The target was a helix-turn-helix protein from Micromonosporaceae.

Target sequence: MDSTAITSAEDAPVPASVWTVERIRALGAVTDVATVGEIFGLSRNSAYELARGNRLPVPVLRIGSRYRVSVAAILTALGVPTEHPAPPPPAT

Starting nanobody (VHH) sequence, numbered sequentially along the chain: EVQLLESGGGEVQPGGSLRLSCAASGFTFALYIMSWYRQAPGKQREWVSVINVLGNTSYAESVKGRFTISRDNAKNTLYLQMSSLRAEDTAVYYCAKTSLDPGGGRYIHWGQGTLVTVKP

Here is the predicted structure of the unmutated complex.
Amino acid sequence: MDSTAITSAEDAPVPASVWTVERIRALGAVTDVATVGEIFGLSRNSAYELARGNRLPVPVLRIGSRYRVSVAAILTALGVPTEHPAPPPPAT
Amino acid sequence: EVQLLESGGGEVQPGGSLRLSCAASGFTFALYIMSWYRQAPGKQREWVSVINVLGNTSYAESVKGRFTISRDNAKNTLYLQMSSLRAEDTAVYYCAKTSLDPGGGRYIHWGQGTLVTVKP
Repeated sequence: MDSTAITSAEDAPVPASVWTVERIRALGAVTDVATVGEIFGLSRNSAYELARGNRLPVPVLRIGSRYRVSVAAILTALGVPTEHPAPPPPAT
Repeated sequence: EVQLLESGGGEVQPGGSLRLSCAASGFTFALYIMSWYRQAPGKQREWVSVINVLGNTSYAESVKGRFTISRDNAKNTLYLQMSSLRAEDTAVYYCAKTSLDPGGGRYIHWGQGTLVTVKP
């Protein structure tokens, strides 16, 4: 019963580095916002709040009550593989 | 609104060192790819270095071994440590944030730039 302290210091957010490129690709073509949160090191609640506010670094498609995110977009947003992007036109 | 403010530029002799900083605001800094670009007079803007969300880095061949990109997510700051500077490094250096639009295209938010001059 009493675990140590709240060994829930282990509740610290999972770093994005826990997810490998291979593991991300193994998700298939699409995944959900909770998984995006794990990959980017966000809590589940933070990931959904950012999704609602359109503030995630990936586009989120909302279908009914479900959010869907392209796995290809996740890899692009993470910068994997790490390659320089083509220079786009100046931002305005 | 996204704001990127570079600092740390100046004049330096060949072989010298400078550290550039880019203070970021208006977005969750830790979630985005950040880059440095530079533009020499009369030339096109060219990529210098990138650091991805995972902390992995890549460099243009002309700067490998001399420049180091880093980020401090707690301070919302991107850095470029430049050493062994050469005359060809003279340029305006730009901090850059890479974003995806809702259609999945990429675009870059640019800072205002900071001038680095390596005197002959």

All structures and effects on binding described here were computed, and none has been tested by experiment.

## Variant 1

The variant carrying T28I, N52S and I108L was predicted to associate with the target more readily than the starting design. In CDR1, T28 had made no lasting contact, whereas I28 rested against target L50. In CDR2, S52 gave up asparagine's hydrogen bonds to target G79 and T82, and in CDR3, L108 lost the packing against target P88. The new hydrophobic contact plausibly outweighed these losses, and this variant became the working design.

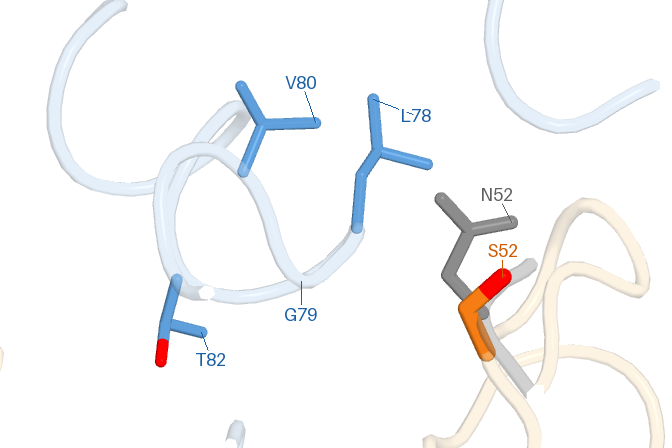
Binder N52S near target L78, G79 and T82, with the old side chain gray, the new one orange and target residues blue. Here and below, any dashes link polar atoms that lie close in one sampled model; only those that persist from model to model count as bonds in the text.

## Variant 2

Given Y32N and V50P, the model expected greatly diminished binding. Binder Y32 had lain against target P57, and binder V50 against target P85, but the variant could not be placed reliably. Asparagine removes an aromatic face well suited to proline, while a proline at position 50 may distort the strand leading into CDR2. Either could have been responsible.

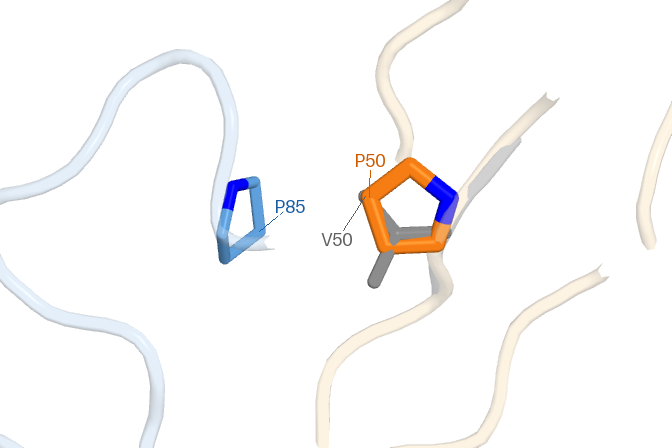
Binder V50P near target P85, laid onto the earlier design's pose.

## Variant 3

With T98D, R106M and L108Y, all in CDR3, predicted binding weakened sharply. Binder R106 had hydrogen-bonded to the backbone of target T76, which a methionine side chain cannot do. Binder T98 and L108 had offered little direct contact. No dependable complex emerged, so the missing bond is only a candidate explanation, alongside the added charge and bulk.

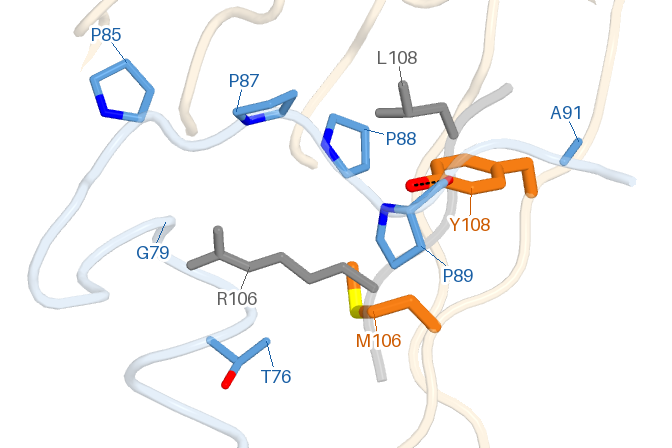
Binder R106M and L108Y near target T76, P85, P87 and P88.

## Variant 4

I28M and V50I likely made a better binder than the working design. M28 kept the contact with target L50, while the larger I50 leaned on target H84 instead of P85. Elsewhere, binder R106 gained a hydrogen bond to the backbone of target E83, and binder L108 settled against P85. The benefit may have come from a closer fit along this target loop. Both replacements were carried forward.

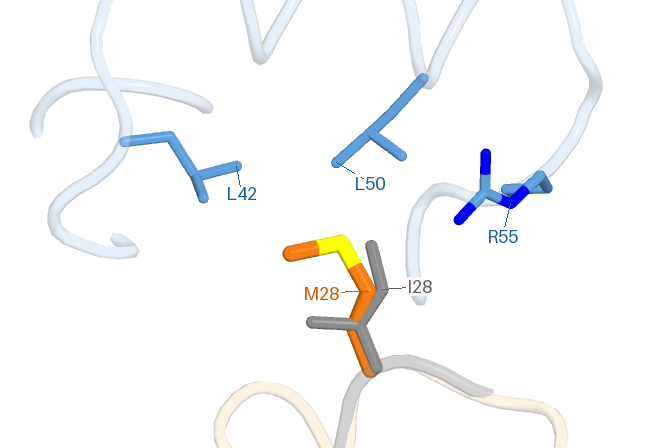
Binder I28M near target L42, L50 and R55.

## Variant 5

For binding to the target, I50V with S52N was predicted to be about neutral. N52 recovered its hydrogen bonds to target T82 and the G79 backbone. However, V50 returned from target H84 to P85, and binder R106 lost its bond to target E83. Gains and losses may have cancelled, and the working design kept I50 and S52.

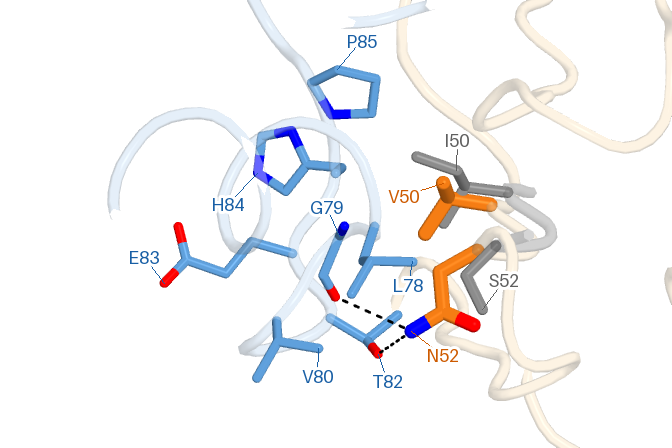
Binder S52N and I50V near target G79, T82, H84 and P85.

## Variant 6

The M28I, A30S and S52N variant was predicted to associate more readily than the working design. N52 again hydrogen-bonded to target G79 and T82, I28 still met target L50, and position 30 made no stable contact as either residue. The binder shifted, bringing its N56 against target T82 while giving up the R106 bond to target E83 and the L108 contact with target P85.

Asparagine's bonds may have paid off here because I50 was retained, although the other replacements prevent a clean comparison with variant 5. All three entered the working design.

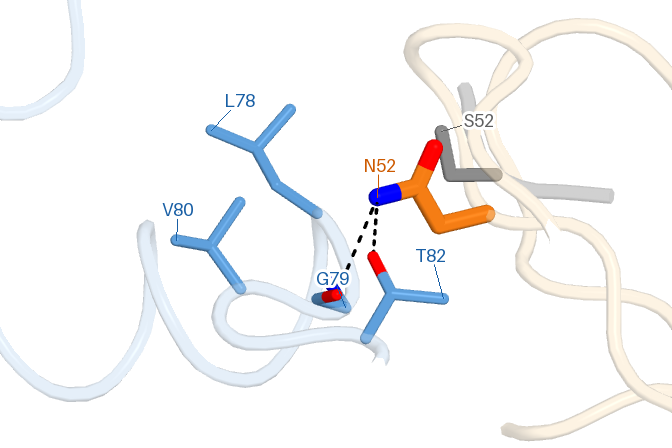
Binder S52N near target L78, G79, V80 and T82.

## Variant 7

Given Y32H, S58F and D101Q, binding was expected to be much poorer. H32 still lay against target P57, and Q101, like the aspartate before it, only grazed target P59. The clearer change was in CDR2, where F58 lost serine's contact with target T82, as did binder N52 and N56. N52's hydrogen bond to the target backbone also moved from G79 to L78. The bulky ring may have displaced a loop that fitted better with a small residue.

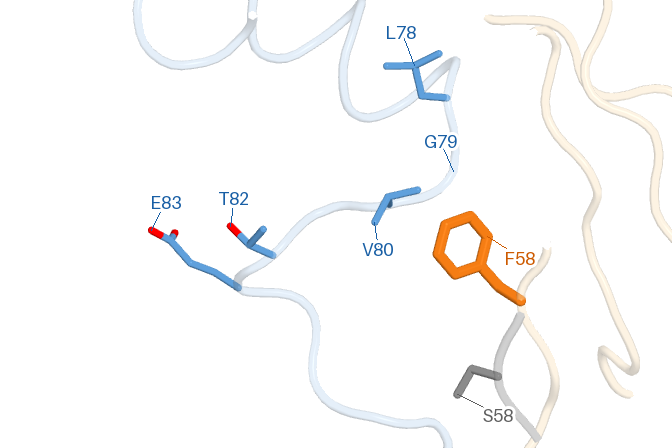
Binder S58F near target G79, T82 and E83.

## Variant 8

With V53I and N56I in CDR2, modelled binding fell steeply. Binder V53 had nestled against target F40 and L78, its backbone hydrogen-bonded to that of L78, and binder N56 had touched target T82. The variant had no trustworthy placement. Crowding at position 53 and the loss of a polar side chain at 56 were both possible causes.

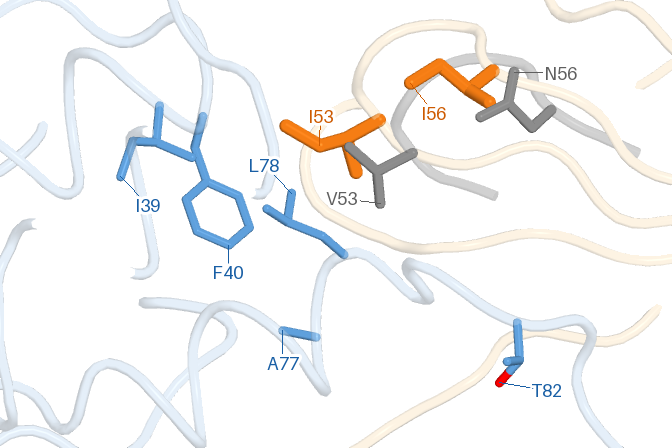
Binder V53I and N56I near target F40, L78 and T82.

## Variant 9

I50E and V53I likely made a far poorer binder than the working design. I53 still reached target F40 and L78, but the backbone hydrogen bond disappeared, and binder N52 lost its bond to target G79. One extra carbon may have held CDR2 too far from the target backbone. E50 only brushed target H84, yet it put a charge at a previously hydrophobic position and may have shared the blame.

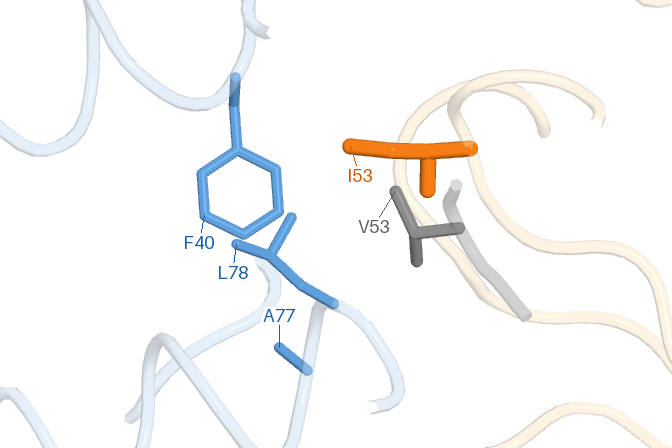
Binder V53I near target F40, A77 and L78.

## Variant 10

For predicted binding, the combination of L31Y, S58N and L100P was very harmful. Binder L31 had sat against target F40 and P57, S58 against target T82, and L100 across target P59, A73, T76 and A77. The model found no convincing arrangement for the variant. Changing both leucines probably disturbed two largely nonpolar patches at once, though no replacement was isolated.

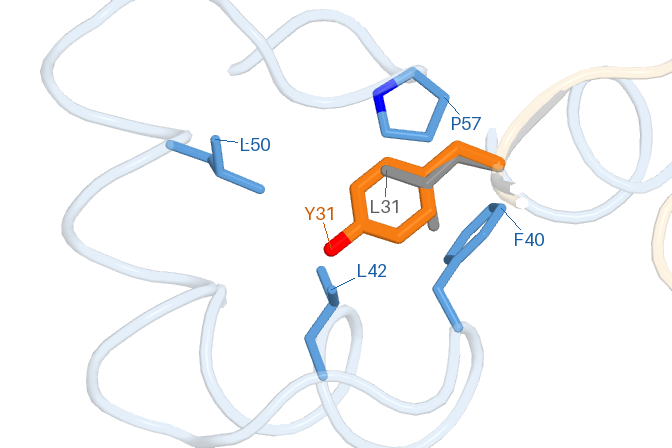
Binder L31Y near target F40, L42 and P57, laid onto the earlier design's pose.

## Variant 11

The S58R, L100Y and G104E variant was predicted to associate less readily than the working design. R58 preserved the contact with target T82, but Y100 left leucine's patch and merely skimmed target P57. E104 lost glycine's light contacts with target P59 and T76. The binder shifted, and its R106 no longer hydrogen-bonded to T76. Tyrosine may have been too large for the space beside the target helix, and new packing at target H84 and P85 apparently did not compensate.

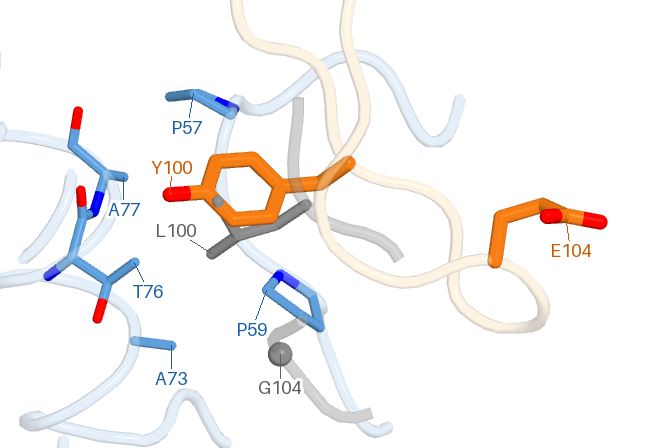
Binder L100Y and G104E near target P57, P59, A73 and T76.

## Variant 12

Given L31M, S58N and R106L, the model expected a severe loss of binding. It could not settle on a bound structure, so only the old contacts offer clues. Leucine at 106 could not supply arginine's hydrogen bond to target T76. The more flexible M31 might also have fitted target F40 and P57 less well, and N58 added bulk beside target T82.

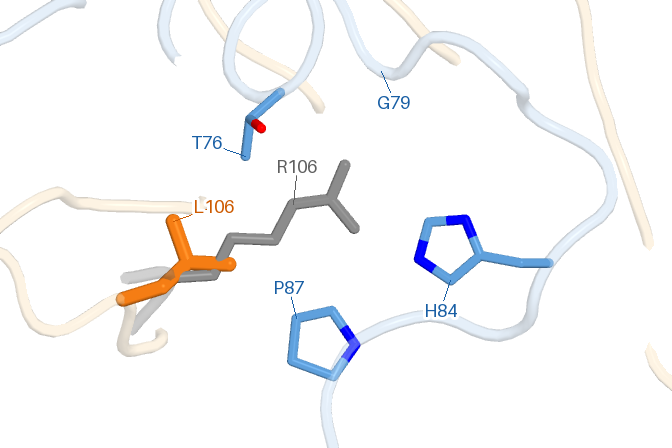
Binder R106L near target T76, G79 and P87, laid onto the earlier design's pose.

## Variant 13

With N56I and L100P, computed binding weakened greatly. I56 kept only a faint contact with target T82, but P100 still looked well packed, against target P57, V58, A73, T76 and A77. Although binder G104 gained a hydrogen bond to T76, binder V53 and R106 lost theirs to the target backbone. Proline may have reshaped CDR3 at the expense of those bonds, so good packing at one position can mislead.

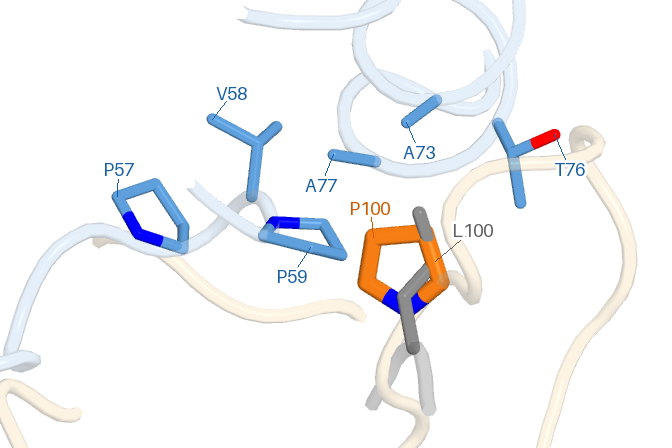
Binder L100P near target P57, V58, A73, T76 and A77.

## Variant 14

V53D, L100Y and R106S likely produced a much poorer binder. No reliable complex was obtained, but each replacement had a plausible cost. Aspartate put a charge where valine had met hydrophobic target F40 and L78. Tyrosine added bulk where leucine had fitted beside target A73 and A77, and serine was probably too short to reach the backbone of target T76.

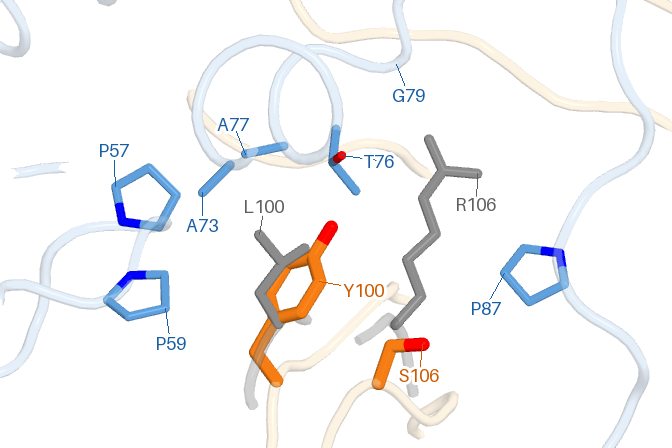
Binder L100Y and R106S near target P59, A73, T76 and A77, laid onto the earlier design's pose.

## Variant 15

For binding to the target, I50M with L54V was predicted to be beneficial. Both CDR2 positions stayed at the margin of the interface, with 50 glancing off target T82 and 54 off target L78 and V80. Binder N52 even lost its packing against T82, so the contacts do not explain the gain. Both replacements joined the working design.

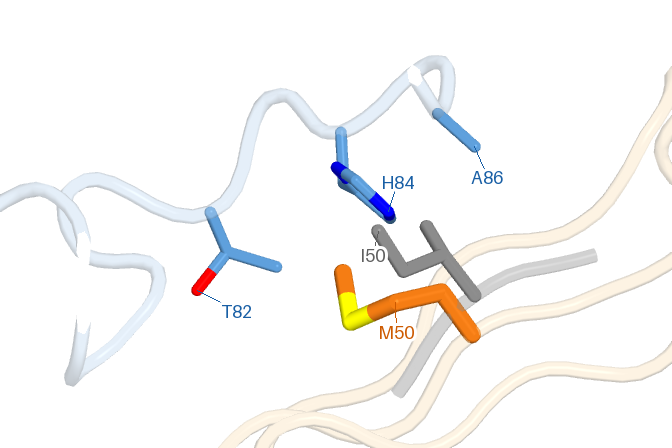
Binder I50M near target T82, H84 and A86.

## Variant 16

The L100T and R106E variant was predicted to associate far less readily than the working design. Its position on the target was left uncertain. Threonine offers less hydrophobic surface to the patch around target P59 and A77. Glutamate reverses arginine's charge and cannot donate a hydrogen bond to the backbone of target T76. Together they probably undid CDR3's main contacts.

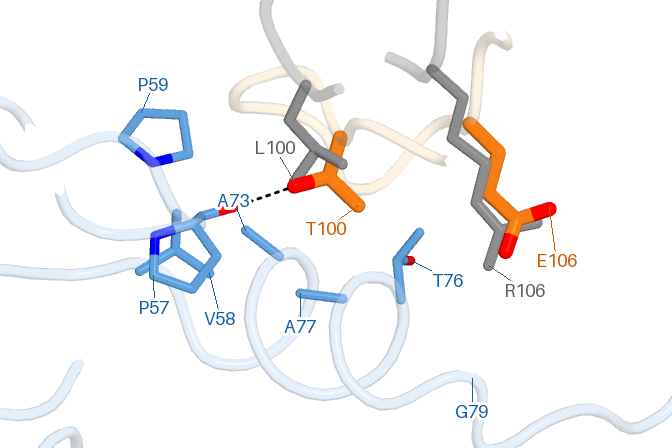
Binder L100T and R106E near target P59, A73, T76 and A77.

## Variant 17

Given S35D and R106K, the model expected strongly diminished binding. K106 kept the positive charge and still lay against target T76, but the backbone hydrogen bond was gone, suggesting that arginine's reach and geometry mattered. Binder position 35 had no persistent target contact before or after. Aspartate there could still have disturbed the nanobody itself, so lysine cannot be singled out.

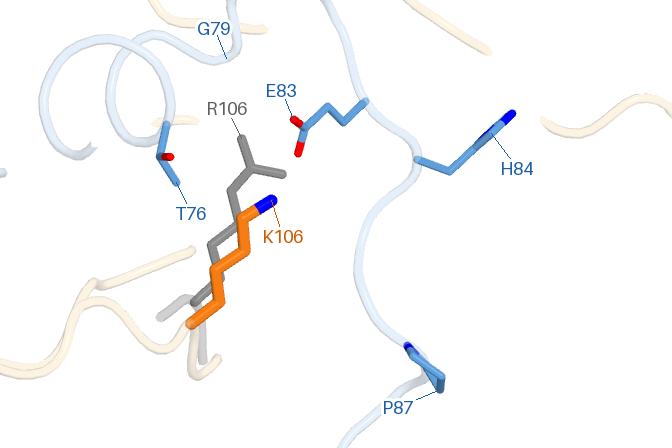
Binder R106K near target T76, G79 and E83.

## Variant 18

With Y32F and V53I, predicted binding dropped markedly, far below that of the working design. F32 kept the contact with target P57, and I53 those with target F40 and L78. As in variant 9, however, position 53 lost its backbone bond to L78, and binder N52 lost its bond to target G79, this time bonding to L78 instead. The repeated pattern points toward V53I, although it was never tried alone.

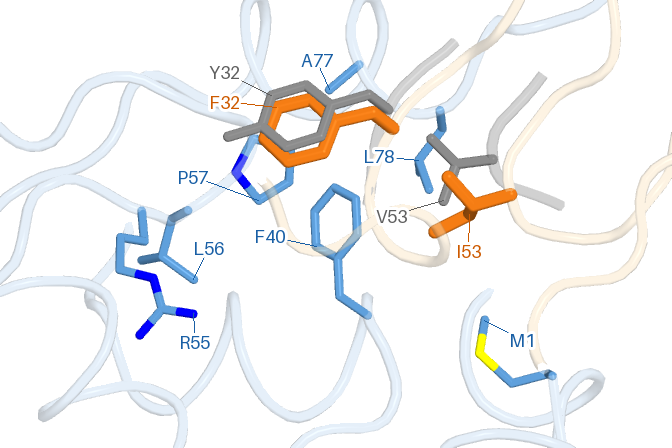
Binder V53I and Y32F near target F40, P57 and L78.

## The final design

Variant 15 was the best overall and was predicted to bind far better than the starting design. It differed from the start by T28I, A30S, V50M, L54V and I108L, and its interface was modelled with confidence.

Final sequence: EVQLLESGGGEVQPGGSLRLSCAASGFIFSLYIMSWYRQAPGKQREWVSMINVVGNTSYAESVKGRFTISRDNAKNTLYLQMSSLRAEDTAVYYCAKTSLDPGGGRYLHWGQGTLVTVKP

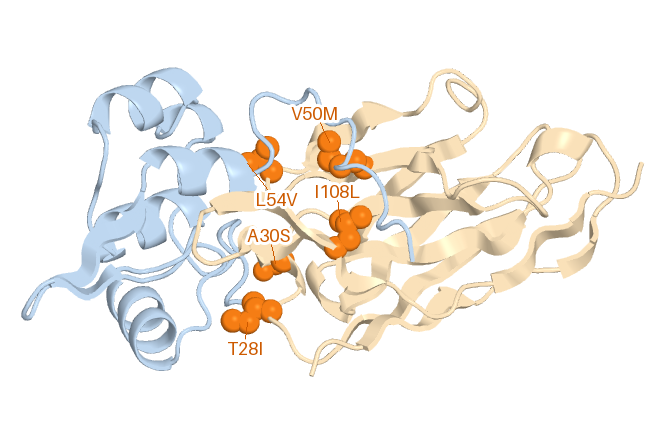
The whole final complex, with the target pale blue, the binder pale orange and side chains that differ from the start shown as orange spheres.

## What this target wants from a binder

The predictions favored hydrophobic side chains of closely matched size. Binder L31 met target F40 and P57, Y32 met target P57, and I33 covered target A77 to G79. Binder V53 fitted against target F40 and L78, while binder L100 spanned target P59 and the helix bearing A73, T76 and A77. Isoleucine or methionine at binder position 28 extended this surface to target L50, and framework W47 rested on target H84.

They also favored hydrogen bonds to the target backbone: from binder R106 to T76, from the V53 backbone to L78, and from N52 to G79. Binder N52 and N56 also bonded to target T82, although serine was tolerated at 52. Binder position 50 accepted valine, isoleucine or methionine, with methionine alongside V54 in the best design.

Because replacements always came in groups, the warnings are inferences. The predictions argued against enlarging or charging binder V53, exchanging L100 for an aromatic, polar or proline residue, and replacing R106, even with lysine. Proline or glutamate at 50 and changes to L31, Y32, N56 or S58 also appeared only in poorer variants. Above all, they favored packing that left the hydrogen bonds to the target backbone intact.